Our site has a distinctive lysine, sitting near the end of a helix, where the heavy and light chains of an antibody both reach it. It belongs to the target, a phage protein, and our binder is an antibody Fv. The structures and binding outcomes here are all computed, with nothing measured experimentally.

Here is the target: MEKSQFEELKNGVQEIIDLMVAKDTKAANNKLLEVSEKLDEFLDHTDEDDDLIEISKYQVLINQLFQKINPEEEGE

And here is the starting design: VH: QVQLQESGAGLVKPSETLSLTCGVAGGSISGNDWSWIRQPPGKGLEWIGEILLEIITNYNPSLKSRVTISVDTSKSQFSLKLSSVTAADTAVYYCARILRTRKDIGTFDYWGQGTLVTVSS VL: DIQMTQSPSILSASVGDRVTITCRASQSIDGYLAWYQQKPGKAPTLVIYDASSLHSGVPSRFSGTESGTEFTLTISSLQPDDFATYYCQQSLAVPTTFGQGTKLEIK

Co-folded model of the target and the binder:
């Protein structure tokens, strides 16, 4: 994995957060899906341990953002 | 258990930079999420910002242009810098660990004891 | 920003009382809410996370509920250790924001 690819992922996650702060949840979700697809692509094309560890951190962040954008309905 | 301790100058001159460090003991800096929160004397709590998994920083928009949060894993520390301070920045400053739950990365389960920073000429 | 409004500002009660503290969000926060206890001169401590989940080591007399944008912290039988200031916090949106606090005092 190239360092610029991880910088691209970081910038993508930051953009999702910035869109959520701007309350543009539709754009945030579209960007989230884009970053998630890029993560899946990187995961499919790497088997280096250090890269896999770094990818897993991005997966944690994306999963948390996904839940905030697409919250489960809770009983009242 | 995890223990957090704020350190830094308790007195800062107006227009200068407030600089604090949080020492982390009994746990790892890596793989965790960290935050700074402040409380003006006799008032409520204000979130300053966070650093998530050493990757993403989020700052309160009201402070964003003046705030930097960073991690030094070799020293088991994370830090806060707040530039161009005024009297309005006088507060008790807390460092905290963010609890990661199934639902959320956003609540604070361990806090430092707090350190008063006074902005005074 | 999401505003969190607590009521009452001050609550006077006796040991053994059932007390309820209310926090209202200015918009839906989907259960992204925590409650903290703070004693004078001390840091806050986490009581409830995710609206209704009890943090480790917190007595079972504490509970949290959610109804729409209204959240409650209930202490079923007040103990001497429970006199403190309580804060709610929403964690759905940046910036995360706190209520203004409820001081629970001995009557």
């Amino acid at each position: 994995m190239e360092k610029s690819q991880f910088e691209e992922l970081k910038n993508g996650v930051q953009e999702i957060i910035d869109l959520m702060v701007a309350k543009d949840t539709k754009a945030a979700n579209n960007k989230l899906l884009e970053v998630s697809e890029k993560l899946d692509e990187f995961l499919d094309h790497t088997d280096e341990d250090d890269d896999l560890i770094e990818i897993s951190k991005y997966q944690v962040l994306i999963n948390q953002l996904f839940q905030k954008i697409n919250p489960e309905e809770e009983g009242e | 258990q995890v223990q957090l301790q704020e350190s830094g100058a308790g007195l800062v001159k107006p227009s200068e930079t407030l600089s604090l460090t949080c020492g982390v003991a009994g746990g790892s800096i890596s793989g965790n999420d960290w935050s700074w929160i402040r409380q003006p004397p006799g008032k409520g709590l204000e979130w300053i910002g966070e650093i998530l998994l050493e990757i993403i920083t989020n700052y309160n928009p009201s402070l964003k242009s003046r705030v930097t949060i960073s991690v030094d894993t070799s020293k088991s520390q994370f830090s806060l810098k707040l530039s161009s301070v005024t009297a309005a920045d006088t507060a008790v400053y807390y460092c905290a660990r963010i609890l990661r739950t199934r639902k959320d990365i956003g609540t604070f389960d361990y806090w430092g004891q707090g350190t008063l920073v006074t902005v005074s000429s | 920003d999401i505003q969190m409004t607590q009521s009452p500002s001050i609550l006077s009660a006796s040991v053994g009382d059932r007390v309820t503290i209310t926090c209202r969000a200015s918009q839906s926060i989907d259960g992204y809410l925590a409650w903290y206890q703070q004693k004078p001169g001390k840091a806050p401590t986490l009581v409830i996370y995710d609206a209704s989940s009890l943090h480790s080591g917190v007595p079972s007399r504490f509970s949290g509920t959610e109804s729409g944008t209204e959240f409650t912290l209930t202490i079923s039988s007040l103990q001497p250790d429970d006199f403190a200031t309580y804060y709610c916090q929403q964690s759905l949106a940046v910036p995360t924001t706190f209520g203004q606090g409820t001081k629970l005092e001995i009557k």

We call the antibody's heavy chain HC and its light chain LC, and number each sequentially, without an antibody scheme. That lysine is target K68. It forms a salt bridge with HC D104, hydrogen bonds to the LC S91 backbone, and lies against LC Y32 and L92. HC CDR3 also meets target Q64 and Q67, while HC CDR2 covers a largely nonpolar patch around target V13, I17 and L61. Each variant is built on the current lead, initially this design, and compared with it.

We begin with HC L52F/K103L, which ranks far lower. In the lead, HC L52 rests on target L61, and HC K103 grazes target Q64 and Q67. The variant yields no reliable structure, so we cannot tell whether the bulkier ring or the lost charge is responsible.

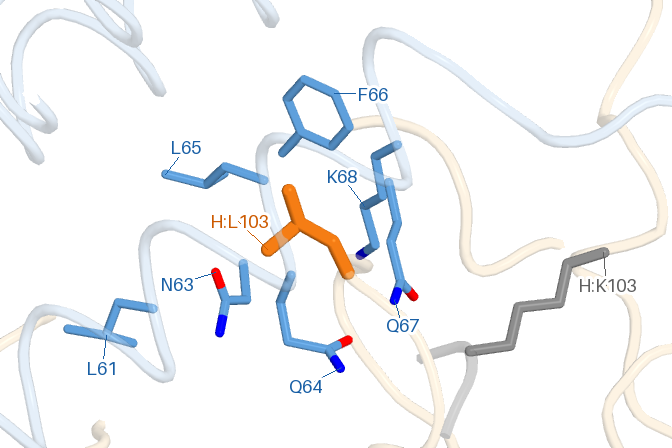
HC K103L is overlaid on the lead's pose near target Q64 and Q67, with the old side chain gray, the new one orange and target residues blue. Each close-up shows one of several predicted models, with close polar atoms joined by dashes; some don't hold up in repeat predictions, and the text doesn't count them.

With HC L52S/LC D30F, predicted affinity decreases sharply. Serine would offer target L61 less nonpolar surface, and phenylalanine replaces an aspartate lying against target P71. The pose is again uncertain. Both variants remove HC L52, which suggests that it matters, though neither isolates it.

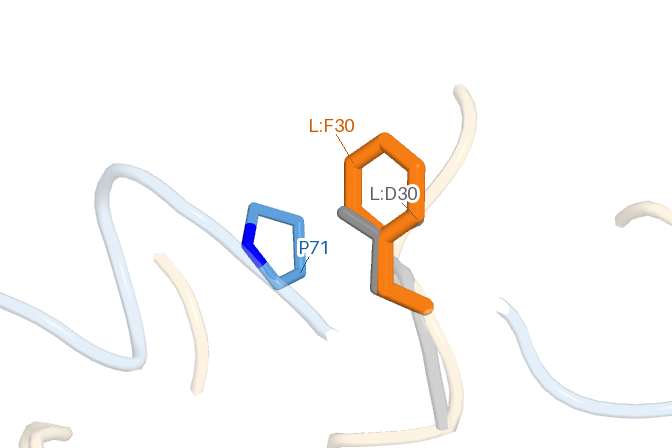
LC D30F is overlaid on the lead's pose beside target P71.

HC L53I/T101Q is far inferior by the score. HC L53 lies across target K57, V60 and L61, while HC T101 only brushes target Q64. One mutation moves a branch toward the backbone and the other lengthens a polar side chain, but neither can be placed reliably.

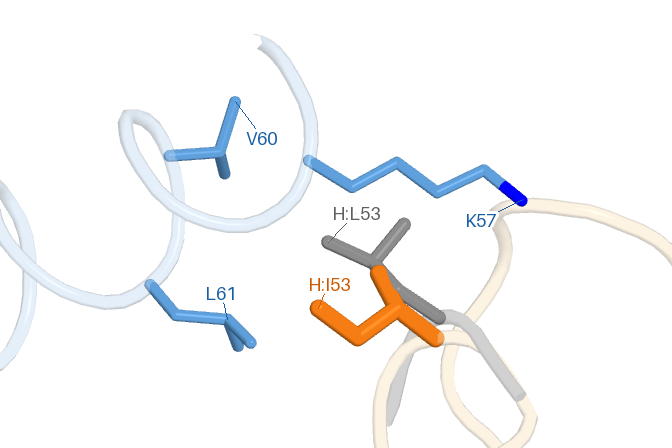
HC L53I is overlaid on the lead's pose beside target K57, V60 and L61.

Next, HC I105F/LC V94I ranks higher and becomes the current lead. HC F105 stays against target Q64, although the isoleucine's backbone hydrogen bond is gone, and LC I94 keeps the valine's contact with target V21. Larger nonpolar side chains may fill the interface better, but we cannot divide the credit here.

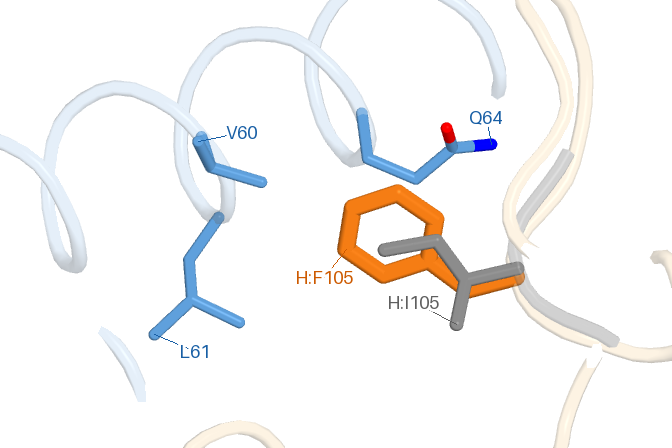
HC I105F appears with target V60, L61 and Q64.

LC Y32G/I94L is expected to be a weaker binder. Glycine removes the ring beside target K68, and leucine only skims target I17 and V21. HC D104 loses its salt bridge, while LC L92 and D30 lose their packing on target K68 and P71. Perhaps the ring helps organize this corner.

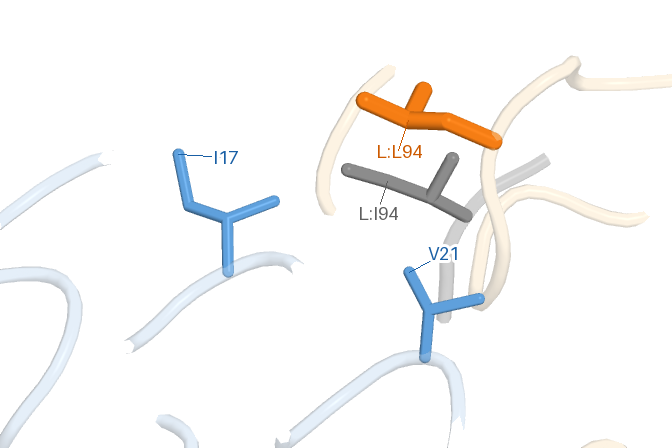
LC I94L appears with target I17 and V21.

LC L92D leaves the ranking about level. Packing against target K68 gives way to a backbone hydrogen bond, and HC R102 gains a salt bridge to target E72. Against that, the HC D104 salt bridge disappears, as does packing by HC N58 and LC D30. The changes seem to cancel, and we keep the lead.

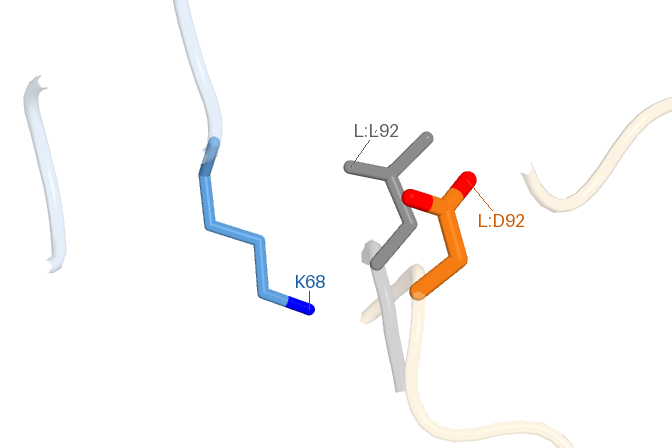
LC L92D is shown beside target K68.

For LC Y32F/S52D, predicted affinity is essentially unchanged, so neither is kept. LC F32 lies against target K68 and now P71, suggesting that the ring serves without its hydroxyl. LC position 52 makes no lasting contact either way.

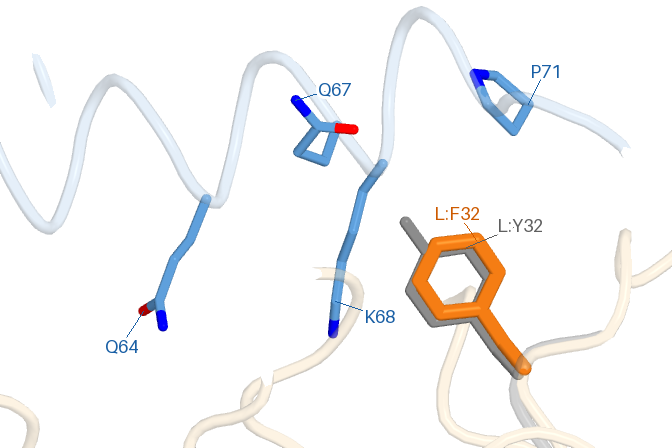
LC Y32F appears with target Q64, Q67, K68 and P71.

HC I56N/T101Q ranks far lower. HC I56 covers target V13, and a polar amide would plausibly suit that valine poorly. However, there is no dependable pose, and HC T101Q also belongs to an earlier steep drop, so either could be responsible.

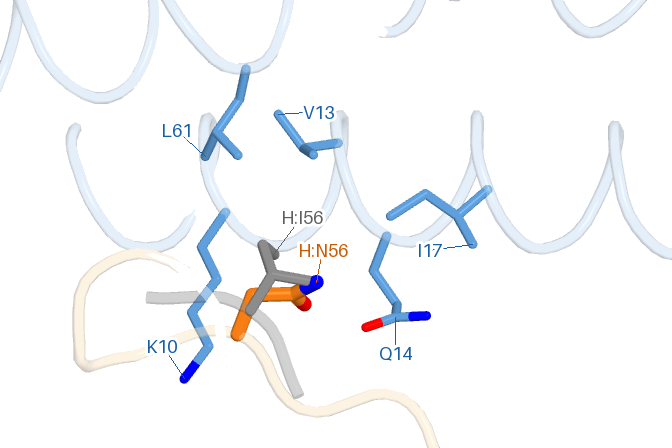
HC I56N is overlaid on the lead's pose near target V13, Q14 and I17.

Now take HC D104N/LC S91E, which roughly ties with the lead and is set aside. The neutral asparagine gives up the salt bridge to target K68, while LC E91 preserves the backbone hydrogen bond to it. The new nearby acid might compensate, although no replacement salt bridge appears.

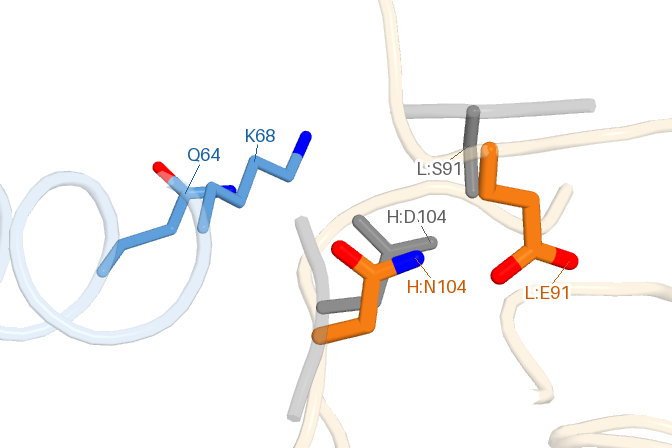
HC D104N and LC S91E appear with target Q64 and K68.

HC R100Y/K103S is expected to be a much weaker binder. Both original residues touch the target only lightly, HC R100 at V60 and HC K103 at Q64 and Q67, yet the variant has no trustworthy pose. Those contacts do not explain the loss.

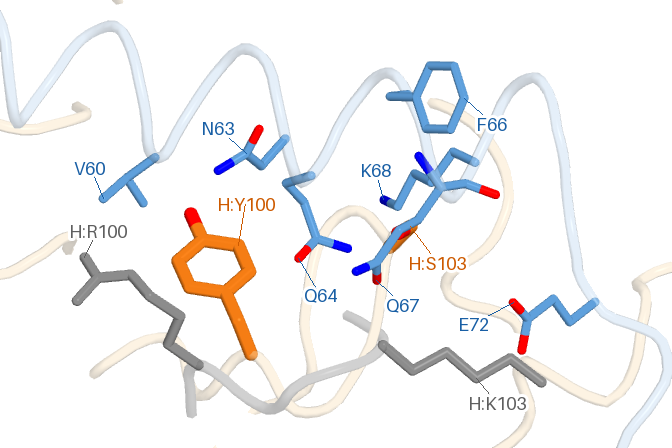
HC R100Y/K103S is overlaid on the lead's pose near target V60, Q64 and Q67.

HC R100G alone ranks about the same, and the lead stands. Its faint contact with target V60 vanishes, so the arginine looks dispensable. The preceding drop more likely comes from the tyrosine, from replacing HC K103, or from their combination.

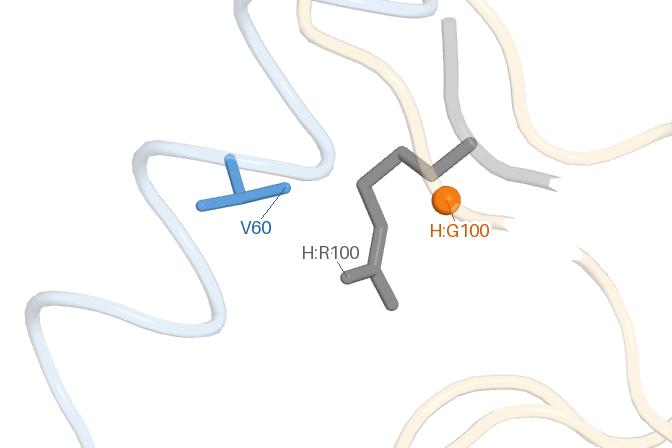
HC R100G is shown beside target V60.

LC L92Y/I94L is comparable by the score and is not carried forward. LC Y92 trades packing on target K68 for a backbone hydrogen bond, LC L94 sits loosely by target I17 and V21, and HC N58 slips off target I17. This lead apparently tolerates some rearrangement in LC CDR3.

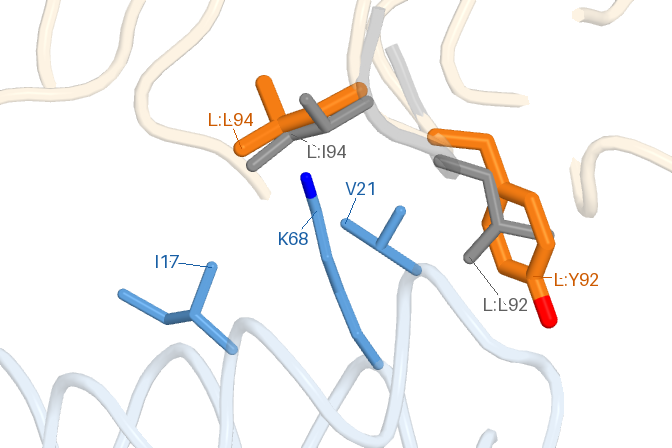
LC L92Y/I94L appears with target I17, V21 and K68.

With HC N58L, predicted affinity increases greatly, giving us a new current lead. Both residues contact target I17, but leucine offers hydrocarbon in place of a similarly sized polar amide, probably a better match. Other contacts appear too: HC F105 reaches target L65, and backbone hydrogen bonds link HC D104 to target Q64 and LC I94 to target K23.

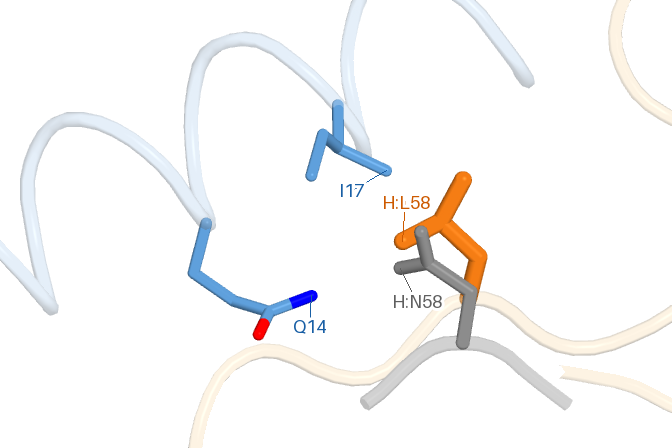
HC N58L appears with target Q14 and I17.

HC D104Q/LC I94L is far inferior by the score. Glutamine loses the salt bridge to target K68 and the backbone bond to Q64; leucine keeps target V21 but loses the bond to K23. A salt bridge from HC E54 to target K57 and packing of HC R102 on target E76 evidently do not compensate. Changes at both positions pass in some earlier variants, so the cost may depend on this lead or on glutamine itself.

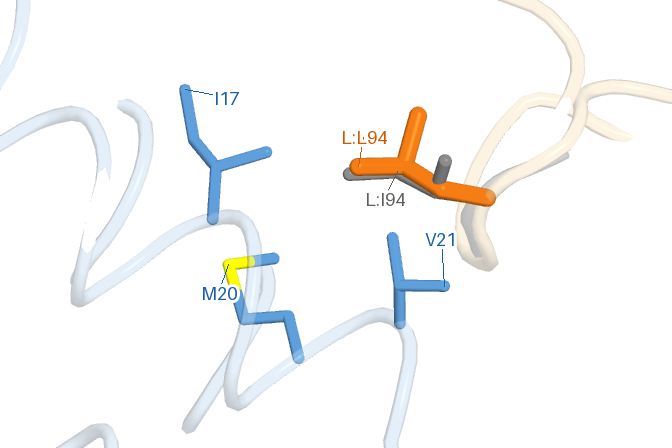
LC I94L appears with target I17, M20 and V21.

For HC I56W, predicted affinity decreases steeply. No convincing pose emerges, but tryptophan may be too large for the space isoleucine fills against target V13. Taken with the asparagine variant, this suggests a preference for a modest nonpolar side chain.

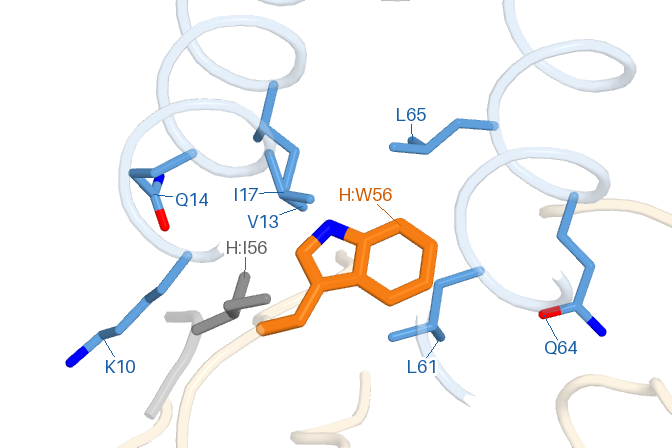
HC I56W is overlaid on the lead's pose near target V13, I17 and L61.

The reversion HC F105I ranks lower. Phenylalanine spans target L61, Q64, L65 and K68, whereas isoleucine keeps only Q64, which HC R100 now also leans on. This isolates a benefit from the ring, probably its broader reach, and we retain it.

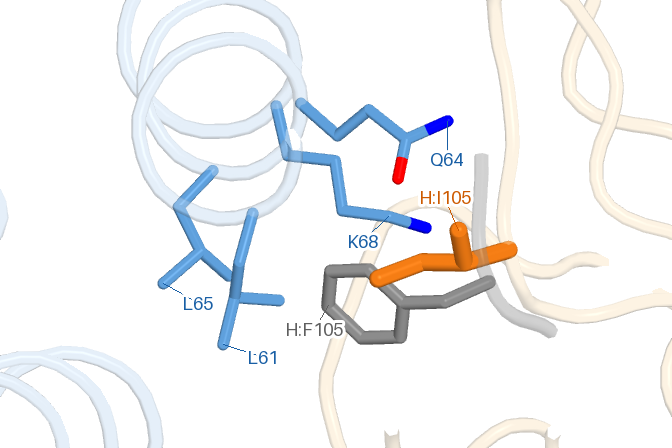
HC F105I appears with target L61, Q64, L65 and K68.

HC I55T/R100N is superior by the score and becomes the current lead. Threonine maintains the contact that isoleucine has by now with target K10. Asparagine replaces the arginine's glancing contacts with a hydrogen bond to target Q64. That bond is a plausible explanation, but neither mutation is tested alone.

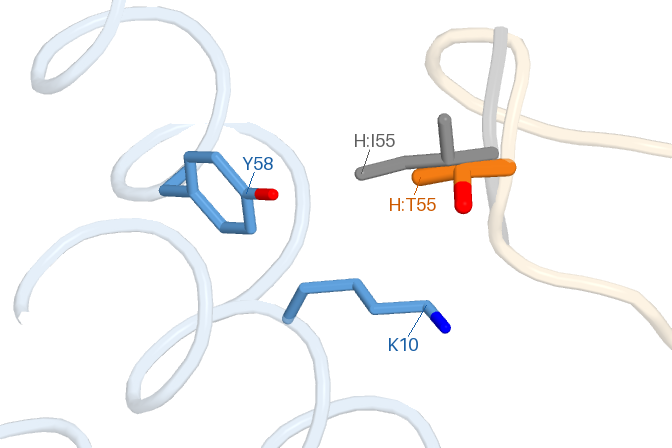
HC I55T appears with target K10 and Y58.

HC L53I/LC L92I leaves predicted affinity about where it is, and we keep the lead. HC I53 covers target K57, Y58 and L61 just as leucine does, while LC I92 loosens at target K68. HC S30 gains a backbone bond to target K57 and HC I56 reaches target K10, but LC D30 loses its packing on target E72 and LC I94 its bond to target K23. Tolerance of HC L53I here casts more suspicion on its earlier partner, HC T101Q.

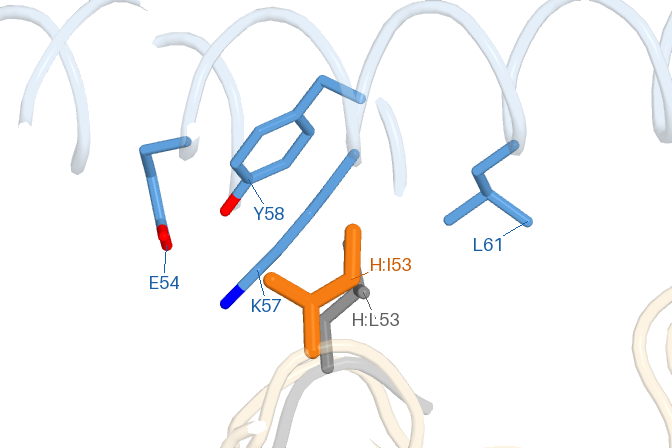
HC L53I appears with target E54, K57, Y58 and L61.

Our best design therefore carries HC I55T/N58L/R100N/I105F and LC V94I. It ranks far higher than the start, with a confidently predicted interface.

Here is its sequence: VH: QVQLQESGAGLVKPSETLSLTCGVAGGSISGNDWSWIRQPPGKGLEWIGEILLETITLYNPSLKSRVTISVDTSKSQFSLKLSSVTAADTAVYYCARILNTRKDFGTFDYWGQGTLVTVSS VL: DIQMTQSPSILSASVGDRVTITCRASQSIDGYLAWYQQKPGKAPTLVIYDASSLHSGVPSRFSGTESGTEFTLTISSLQPDDFATYYCQQSLAIPTTFGQGTKLEIK

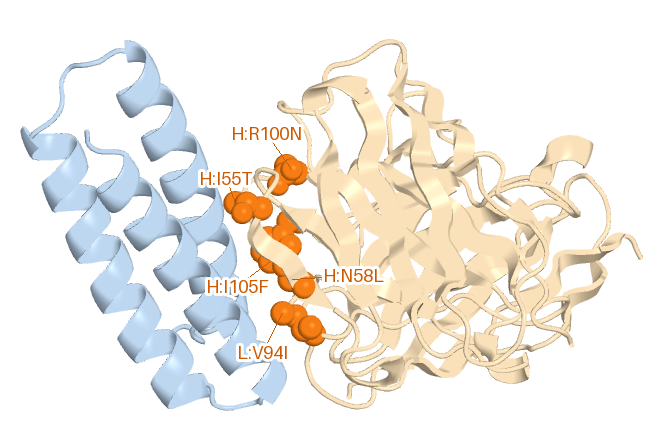
The whole final complex shows the target in pale blue and the binder in pale orange, with side chains that differ from the start as orange spheres.

So what does this target want? Over target V13, I17 and L61, the predictions favor medium-sized aliphatic side chains: leucine at HC 52, leucine or isoleucine at HC 53, isoleucine at HC 56 and, most clearly, leucine at HC 58. They favor phenylalanine at HC 105, stretching from target L61 to K68, and possibly a short hydrogen-bonding side chain at HC 100 for target Q64. Around target K68, the favored arrangement has an aromatic ring at LC 32 and a nearby acid, HC D104, while LC I94 covers target M20 and V21.

The predictions argue against great bulk at HC 56. With less certainty, because the mutations come in pairs, they also discourage a polar residue there, replacing HC L52 or K103, glutamine at HC 101 or 104, and stripping the ring from LC 32.